Target, the Roadblock/LAMTOR2 domain-containing protein of Simonsiella muelleri: MSRFPKAIDILSQIQELEGAIIFNFSTKEILGKITREIDLTAVVDILSTTVKHHQNLICELELLDMIEQTLITSNSYYHITYIVPQFDNVAVHAVVSRYTMLPYTIKMLEDAVYSMR

Starting antibody Fv: VH: QVQLVQSGAEVKKPGASVKVSCRASGYDLEYRQYSWVRQAPGQGLEWMGWIISHVEMTDYSQKLQGRVTMTTDTSTNTVYMELRTLQSDDTAVYYCARMVPETKDGDNDYNFDVWGQGTTVTVSS VL: DVVMTQSPLSLPVTLGQPASISCRSSQSLKIGLGSSRLNWFQQGPGQSPRRLIYKASRRLSGVPDRFSGSGSGTDFTLKISRVEAEDVGVYYCMQDLYYPYTFGGGTKVEIK

The predicted pose of the binder on its target:
């Protein structure tokens, strides 16, 4: 069972989801996951480093700002990371088919993030 | 025990609208995908579109775009499909279905679809 | 829209014998290294449709193991290893990769 069963339930309803992971990007602890065609377990270190680099970029620019969400568009997939604001150092990463309706997927991700307590 | 119960048969004239209800029992609508599928007499299945409860997002087949509206009412656990500007070739049985994304790896305890019994809509001149 | 073509249109079968239904899509239903997004449905006489197979080869809960799906990309097959009386009906393939989702034209299975 994941630590965030409601968030996992919401994420699991995304038809085009290929994999998702809820993780602490400081400790690299996995707090929940969904594995369909893509298992994200092996890349939690890389995901954590990526989040930290994006945070460092904002810090270096002296913007006094916080990352909410990043999107990487590849040929076949969208890769989406959401920072979970109610917990220190927690993020959700999802990989979805490029053929998803992106506004729908983002809304589902947002609702999953804000269900975490 | 999970059921989808649809409203009764409808007879309409061309140009009218029809609104079919699909009530979920034994199960909350929350964040579930509901599809509507129709079947003209003696013909195959046609996907009409889907709606996700709580998100209020829909996608409709291009053929029906502009004539169809799907909505949910979470207080009554009901999904609705309204088809406007009816023509005789809209005569069909209309099904609602809740389809699961089919993975066991999430915390979802259900791994099965649920179909409504169908609603016959007849559009007669 | 993705066109799904089934064959045969009608398939008379003797009880206890195997049956095989073909489905071809106008586009590949595979993304990356993932499973093909192809579903098989069954509709008995006077009944609502029922999904048997998803992702080309995975049976849903409660579907008998005499049903099997195979194929990848554009070409798919549903097999019934030993047809039973309750298997009479129309079978449809459906793709769920590209919006709008589309069904094949159906294959009617009936007992000789």
């Amino acid at each position: 069972m994941s630590r965030f069963p409601k968030a996992i339930d919401i994420l699991s309803q995304i038809q085009e989801l290929e994999g998702a992971i809820i993780f602490n990007f400081s400790t690299k602890e996995i707090l929940g996951k969904i594995t369909r065609e893509i298992d994200l377990t092996a890349v939690v270190d890389i995901l954590s480093t990526t989040v930290k680099h994006h945070q460092n970029l904002i810090c270096e620019l002296e913007l006094l700002d916080m990352i909410e969400q990043t999107l990487i568009t590849s040929n076949s997939y969208y890769h989406i990371t959401y920072i979970v604001p109610q917990f220190d150092n927690v993020a959700v990463h999802a990989v979805v088919s490029r053929y998803t309706m992106l506004p729908y997927t983002i809304k589902m991700l947002e609702d999953a993030v804000y269900s975490m307590r | 025990q999970v059921q989808l119960v649809q409203s009764g048969a409808e007879v309409k004239k061309p140009g009218a609208s029809v609104k079919v209800s699909c009530r979920a029992s034994g199960y909350d609508l929350e964040y579930r995908q509901y599809s509507w599928v129709r079947q003209a007499p003696g013909q195959g299945l046609e996907w009409m579109g889907w709606i996700i409860s709580h998100v209020e997002m829909t996608d409709y087949s291009q053929k029906l775009q502009g004539r169809v509206t799907m909505t949910t009412d979470t207080s009554t656990n009901t999904v609705y499909m309204e088809l406007r500007t009816l023509q005789s070739d809209d005569t069909a049985v209309y099904y609602c279905a809740r389809m699961v994304p089919e993975t066991k790896d999430g915390d979802n305890d259900y791994n099965f679809d649920v179909w409504g019994q169908g609603t016959t809509v007849t559009v007669s001149s | 829209d993705v066109v799904m073509t089934q064959s045969p249109l009608s398939l008379p079968v003797t009880l206890g014998q195997p049956a095989s239904i073909s489905c071809r899509s106008s586009q590949s239903l595979k993304i990356g290294l993932g499973s093909s997004r192809l579903n098989w449905f069954q509709q008995g006489p006077g009944q609502s449709p029922r999904r048997l197979i998803y992702k080309a080869s995975r049976r849903l809960s409660g579907v008998p193991d005499r049903f099997s799906g195979s194929g990848s990309g554009t070409d798919f097959t549903l097999k019934i290893s030993r047809v039973e009386a309750e298997d009479v009906g129309v079978y449809y393939c459906m793709q769920d990769l590209y919006y709008p989702y589309t069904f094949g034209g159906g294959t009617k299975v009936e007992i000789k």

The site combines helices with neighbouring loops and strands. The heavy chain covers target K6, D9, I10 and Q13 on one helix and target P103, Y104, K107, M108 and D111 on another. The light chain meets target Q15, E16, E37 and the loop around target Y99 and M101. Antibody residues are marked heavy or light and numbered sequentially along each chain. Every structure here is a prediction, and every outcome is computed from such structures, with nothing measured. Each mutant is made from, and compared with, the template, meaning the best design so far.

The first mutant is light L97R, at a CDR-L3 leucine that rests against target Y99. Predicted affinity is much lower. The arginine still touches that tyrosine, but light I31 loses contact with target S76 and Y99. A long, charged side chain probably disturbs the nonpolar packing around this ring. The leucine stays.

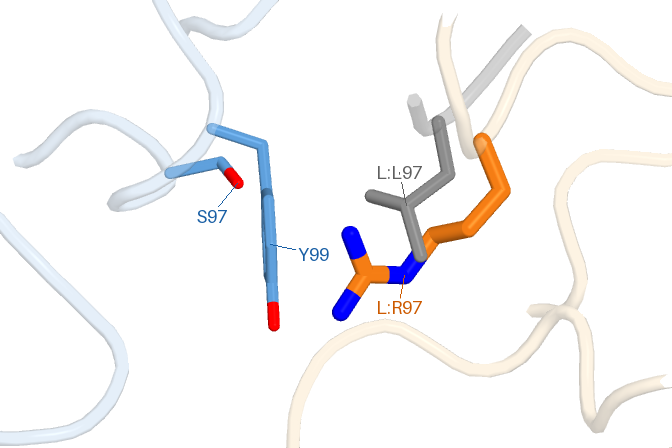
Light L97R, with the old side chain in gray, the new one in orange, and target S97 and Y99 in blue. Only one of the repeated predictions is pictured each time, with dashes for its possible hydrogen bonds; the text counts only contacts that most of the models share.

Heavy Y31D replaces a CDR-H1 tyrosine that lies against target I10, M108 and D111 and hydrogen bonds to that aspartate. The result is a large predicted loss, and the template is unchanged. The complex cannot be modelled with confidence, so the new contacts are unknown. Plausibly, aspartate is too small and polar to cover the hydrophobic patch, and its charge is repelled by target D111.

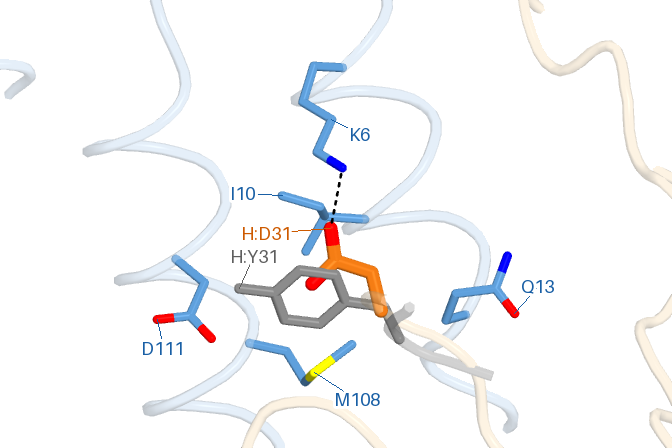
Heavy Y31D with target K6, I10, Q13, M108 and D111.

Next door, heavy R32N changes an arginine that forms a salt bridge with target D9 and leans on target Q13. This is expected to reduce affinity sharply. Again no reliable pose emerges, but a short, neutral asparagine would lack both the reach and the charge for the salt bridge. The arginine is kept.

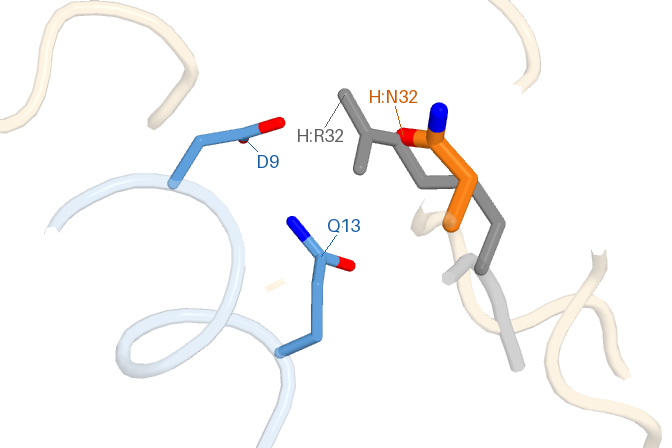
Heavy R32N with target D9 and Q13.

Heavy D105L, light R37P and light Y98H come together. In the template, heavy D105 only grazes target T35 and R36, light R37 hydrogen bonds to the backbone of target Q15, and light Y98 contacts target Y99. Predicted affinity is lower, and the set is dropped. The leucine reaches target I8, the histidine stays on target Y99, and the proline has no lasting contact. Elsewhere, heavy K104 meets target T35 and light K55 pairs with target E18, while light I31 leaves target S76. Proline is a reasonable suspect, since it removes a hydrogen bond and constrains the backbone, but its effect is not isolated.

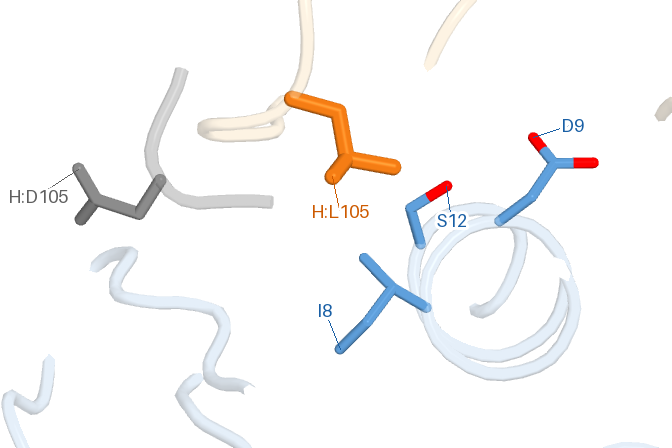
Heavy D105L with target I8, D9 and S12, the old binder superimposed on the new pose.

Light Y99R alters a CDR-L3 tyrosine that hydrogen bonds to target E16 and sits against target M101. It gives a predicted gain and becomes the template. The arginine keeps the methionine contact and hydrogen bonds to the backbone of target Y99, while heavy Q33 gains a hydrogen bond to target Q15. Arginine may suit this spot because its long stem preserves packing while its tip reaches the backbone, and a positive charge near target E16 could also help.

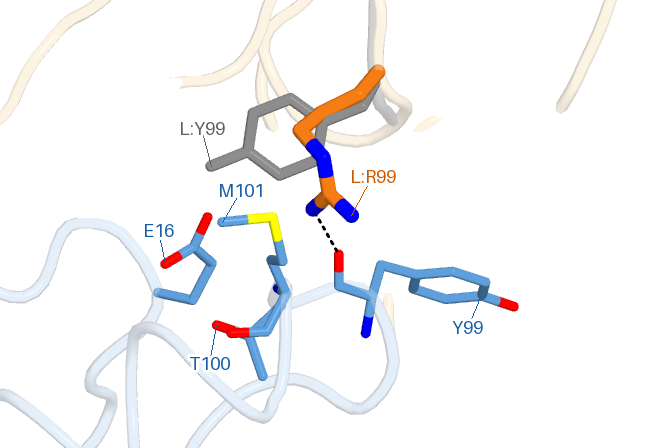
Light Y99R with target E16, Y99, T100 and M101.

Heavy Y31L puts leucine in place of the tyrosine that covers target I10 and M108 and bonds to target D111. Predicted affinity is far lower, so the tyrosine remains. Leucine touches target I10 and makes a backbone hydrogen bond to target Q13, but misses target M108 and D111. Heavy R32 also slips off target Q13, and a new salt bridge from light K55 to target E18 does not compensate. Hydrophobic character alone seems insufficient here.

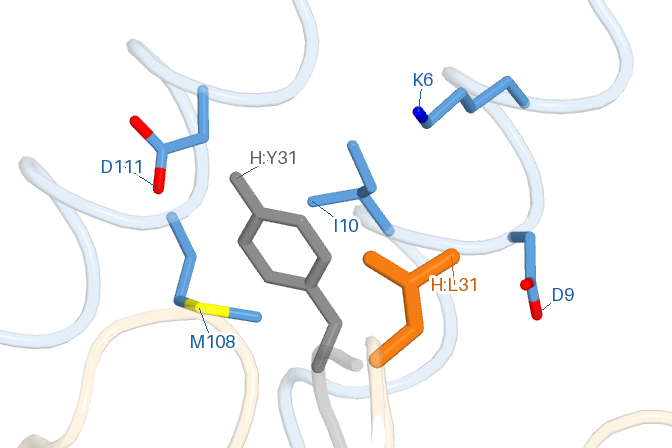
Heavy Y31L with target K6, D9, I10, M108 and D111.

In CDR-H2, heavy W50V shrinks a tryptophan that contacts target Y104. Predicted affinity is about the same, and the template stands. Valine has no persistent contact with the target. Heavy Q33 moves its hydrogen bond from target Q15 to the backbone of target Q13, light R99 gains a salt bridge with target E16, and heavy M57 leaves target K107. Either the large ring contributes little or the rearrangement offsets its removal.

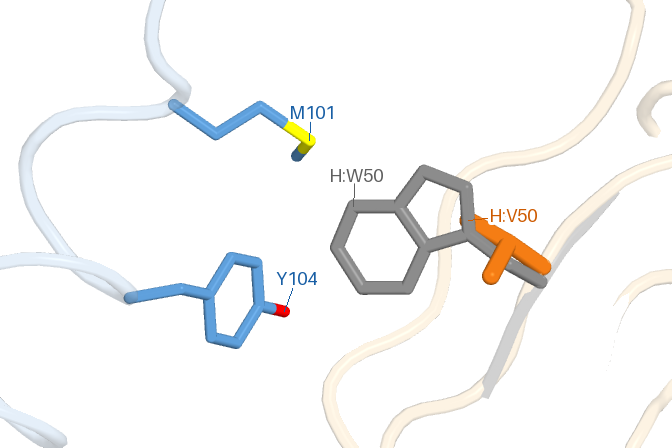
Heavy W50V with target M101 and Y104.

Light L97I exchanges the leucine on target Y99 for its isomer. No appreciable change in affinity is expected, and leucine is retained. Isoleucine makes the same contact, with no others gained or lost. Set beside the arginine mutant, this suggests that a medium-sized nonpolar side chain matters more here than its exact branching.

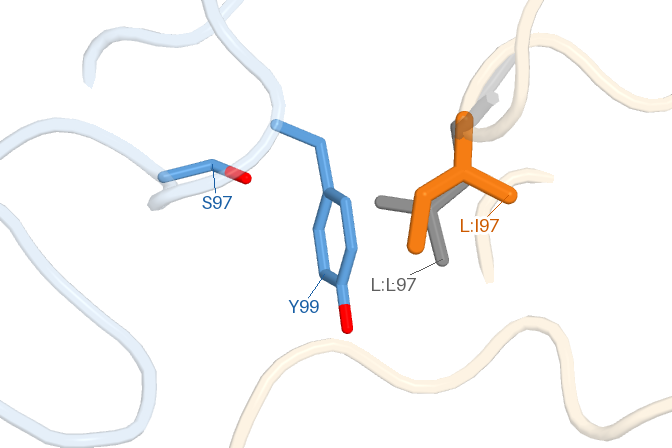
Light L97I with target S97 and Y99.

Heavy I52V trims a carbon from an isoleucine that, in the current template, touches target Y104 and M108. The replacement is expected to enhance affinity and is carried forward. Valine keeps only the contact with target Y104. Farther away, the backbones of heavy M99 and light S35 gain hydrogen bonds to target Q15 and E37 respectively, and light K55 forms a salt bridge with target E18. The local contacts do not explain the result, though a smaller side chain may let the whole Fv settle differently.

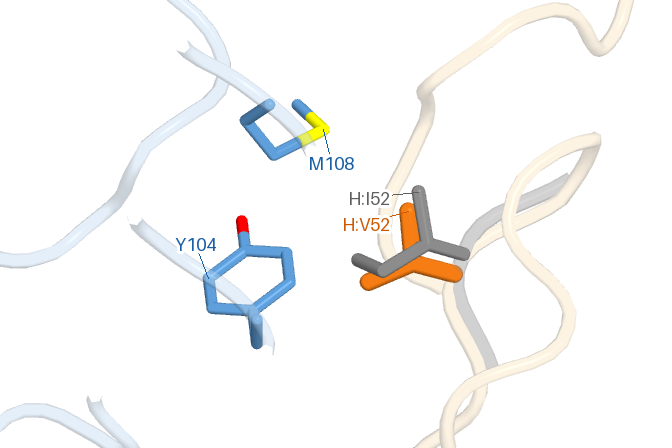
Heavy I52V with target Y104 and M108.

The next mutant combines heavy V55I, heavy P101S and light S35G. Beforehand, heavy V55 touches target K107, heavy P101 lies along target Q13 and Q15, and light S35 hydrogen bonds to target E37 through both backbone and side chain. The combination brings a predicted loss and is discarded. Isoleucine adds contact with target M108, serine touches and hydrogen bonds to target Q15 but leaves target Q13, and glycine lets go of target E37. Heavy M57 also reaches target M101, and the backbone of light L33 bonds to target Y77. The lost contacts, or looser loops after removing proline and adding glycine, may outweigh these additions, but the replacements cannot be judged separately.

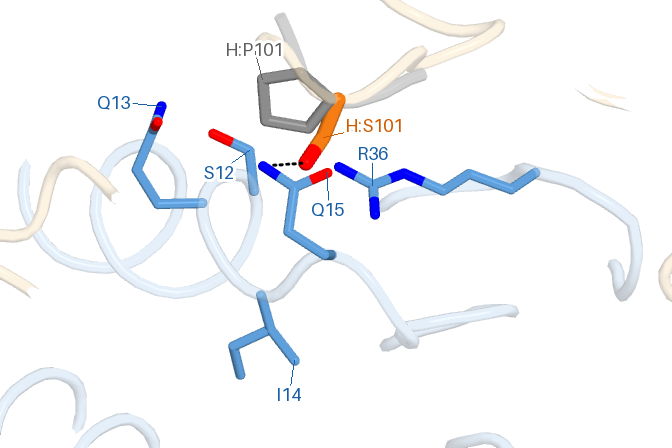
Heavy P101S with target S12, Q13, I14, Q15 and R36.

Heavy Y31I returns to the tyrosine on target I10, M108 and D111. A large predicted loss follows, leaving the template as it is. Isoleucine preserves the contacts with target I10 and M108 but not with target D111. Heavy E30 loses its salt bridge to target K6, and heavy P101 comes away from target Q15. Since neither aliphatic replacement engages target D111, and aspartate would be expected to repel it, tyrosine's value probably lies in combining a broad ring with a hydroxyl that reaches this carboxylate.

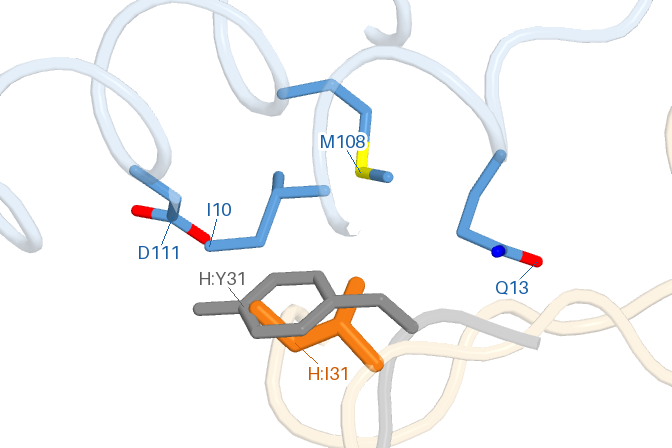
Heavy Y31I with target I10, Q13, M108 and D111.

Heavy Q33R, heavy T103D and light Y98H are made at once. Heavy Q33 rests on target Q15, heavy T103 has no stable partner on the target, and light Y98 touches target Y99. Predicted affinity is higher, and all three enter the template. The arginine keeps target Q15, forms a salt bridge with target E16, and both lies against and hydrogen bonds to target Y104. The aspartate makes no lasting contact, and the histidine remains on target Y99. Heavy V52 and V55 now reach target M108 and heavy D59 meets target M101, while the distant bonds that appeared with heavy I52V disappear. The arginine, spanning an acidic loop residue and a helical tyrosine, is a plausible contributor, but no mutant tests it alone.

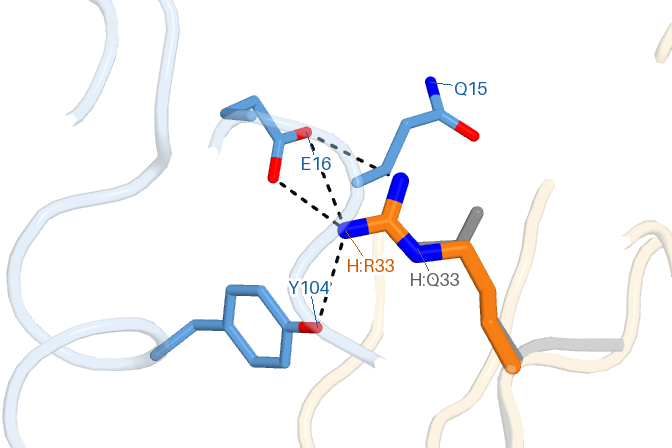
Heavy Q33R with target Q15, E16 and Y104.

Light R58A removes a CDR-L2 arginine that forms a salt bridge with target E37. Predicted affinity holds roughly level, and the replacement is not adopted. Alanine has no regular contact with the target, while the backbone of light S35 regains its bond to target E37. Light K55 also pairs with that glutamate, which may make the arginine redundant.

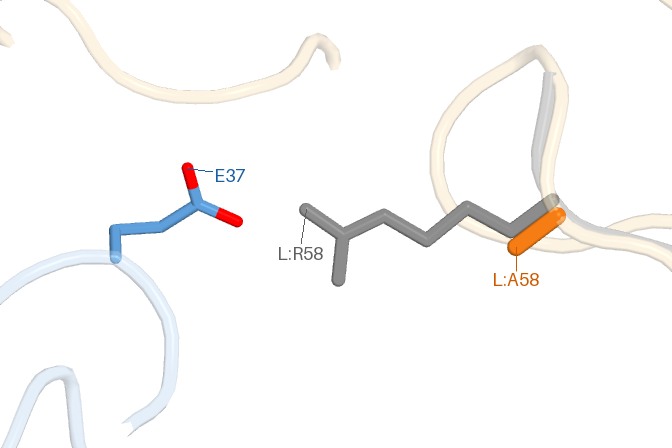
Light R58A with target E37.

Light G34N adds a side chain to a CDR-L1 glycine that only brushes target E37 and Y77. The predicted effect is neutral, so glycine stays. Asparagine hydrogen bonds to target E18 and Y77 and lies against target E37 and Y77, and the light S35 backbone again bonds to target E37. These polar contacts may only repay the cost of displacing water from the groups involved.

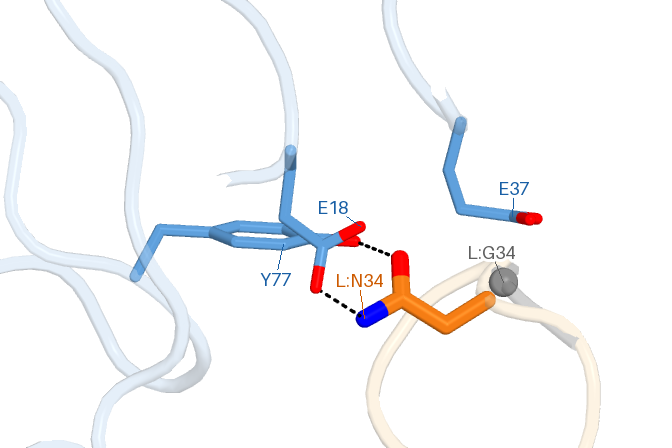
Light G34N with target E18, E37 and Y77.

Light I31V shortens an isoleucine set against target S76, S97 and Y99. Affinity is expected to stay much the same, and the template is kept. Valine holds target S97 and Y99 and trades target S76 for Y77, apparently an even exchange.

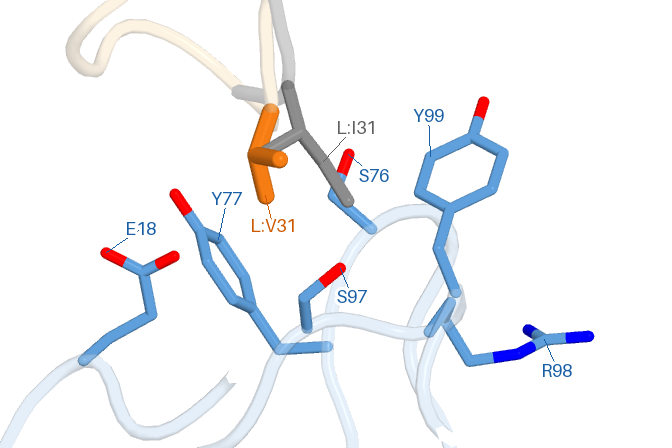
Light I31V with target E18, S76, Y77, S97, R98 and Y99.

The best design overall carries heavy Q33R, I52V and T103D with light Y98H and Y99R. Its predicted affinity is far higher than that of the starting Fv, and its interface is modelled with confidence.

Final sequence: VH: QVQLVQSGAEVKKPGASVKVSCRASGYDLEYRRYSWVRQAPGQGLEWMGWIVSHVEMTDYSQKLQGRVTMTTDTSTNTVYMELRTLQSDDTAVYYCARMVPEDKDGDNDYNFDVWGQGTTVTVSS VL: DVVMTQSPLSLPVTLGQPASISCRSSQSLKIGLGSSRLNWFQQGPGQSPRRLIYKASRRLSGVPDRFSGSGSGTDFTLKISRVEAEDVGVYYCMQDLHRPYTFGGGTKVEIK

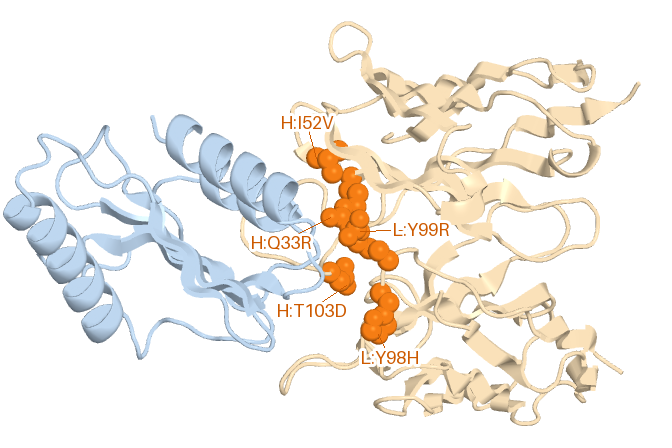
The whole final complex, with the target in pale blue, the binder in pale orange, and side chains that differ from the start as orange spheres.

Against this target, the predictions most clearly favor a tyrosine at heavy 31, covering target I10 and M108 while bonding to target D111, and an arginine at heavy 32 to pair with target D9. They also favor arginine at light 99 beside target M101 and, with less certain credit, at heavy 33 between target E16 and Y104. Compact nonpolar side chains suit the target's tyrosines: valine at heavy 52 for target Y104, and leucine or isoleucine at light 97 with isoleucine or valine at light 31 for target Y99. Heavy W50 and light R58 can each be made smaller with little predicted effect, and extra hydrogen bonds from light 34 bring no predicted gain. The predictions argue against acidic or aliphatic residues at heavy 31, asparagine at heavy 32 and arginine at light 97. On the weaker evidence of combined replacements, they also discourage giving up the hydrogen bonds of light S35 and R37 or the proline at heavy 101.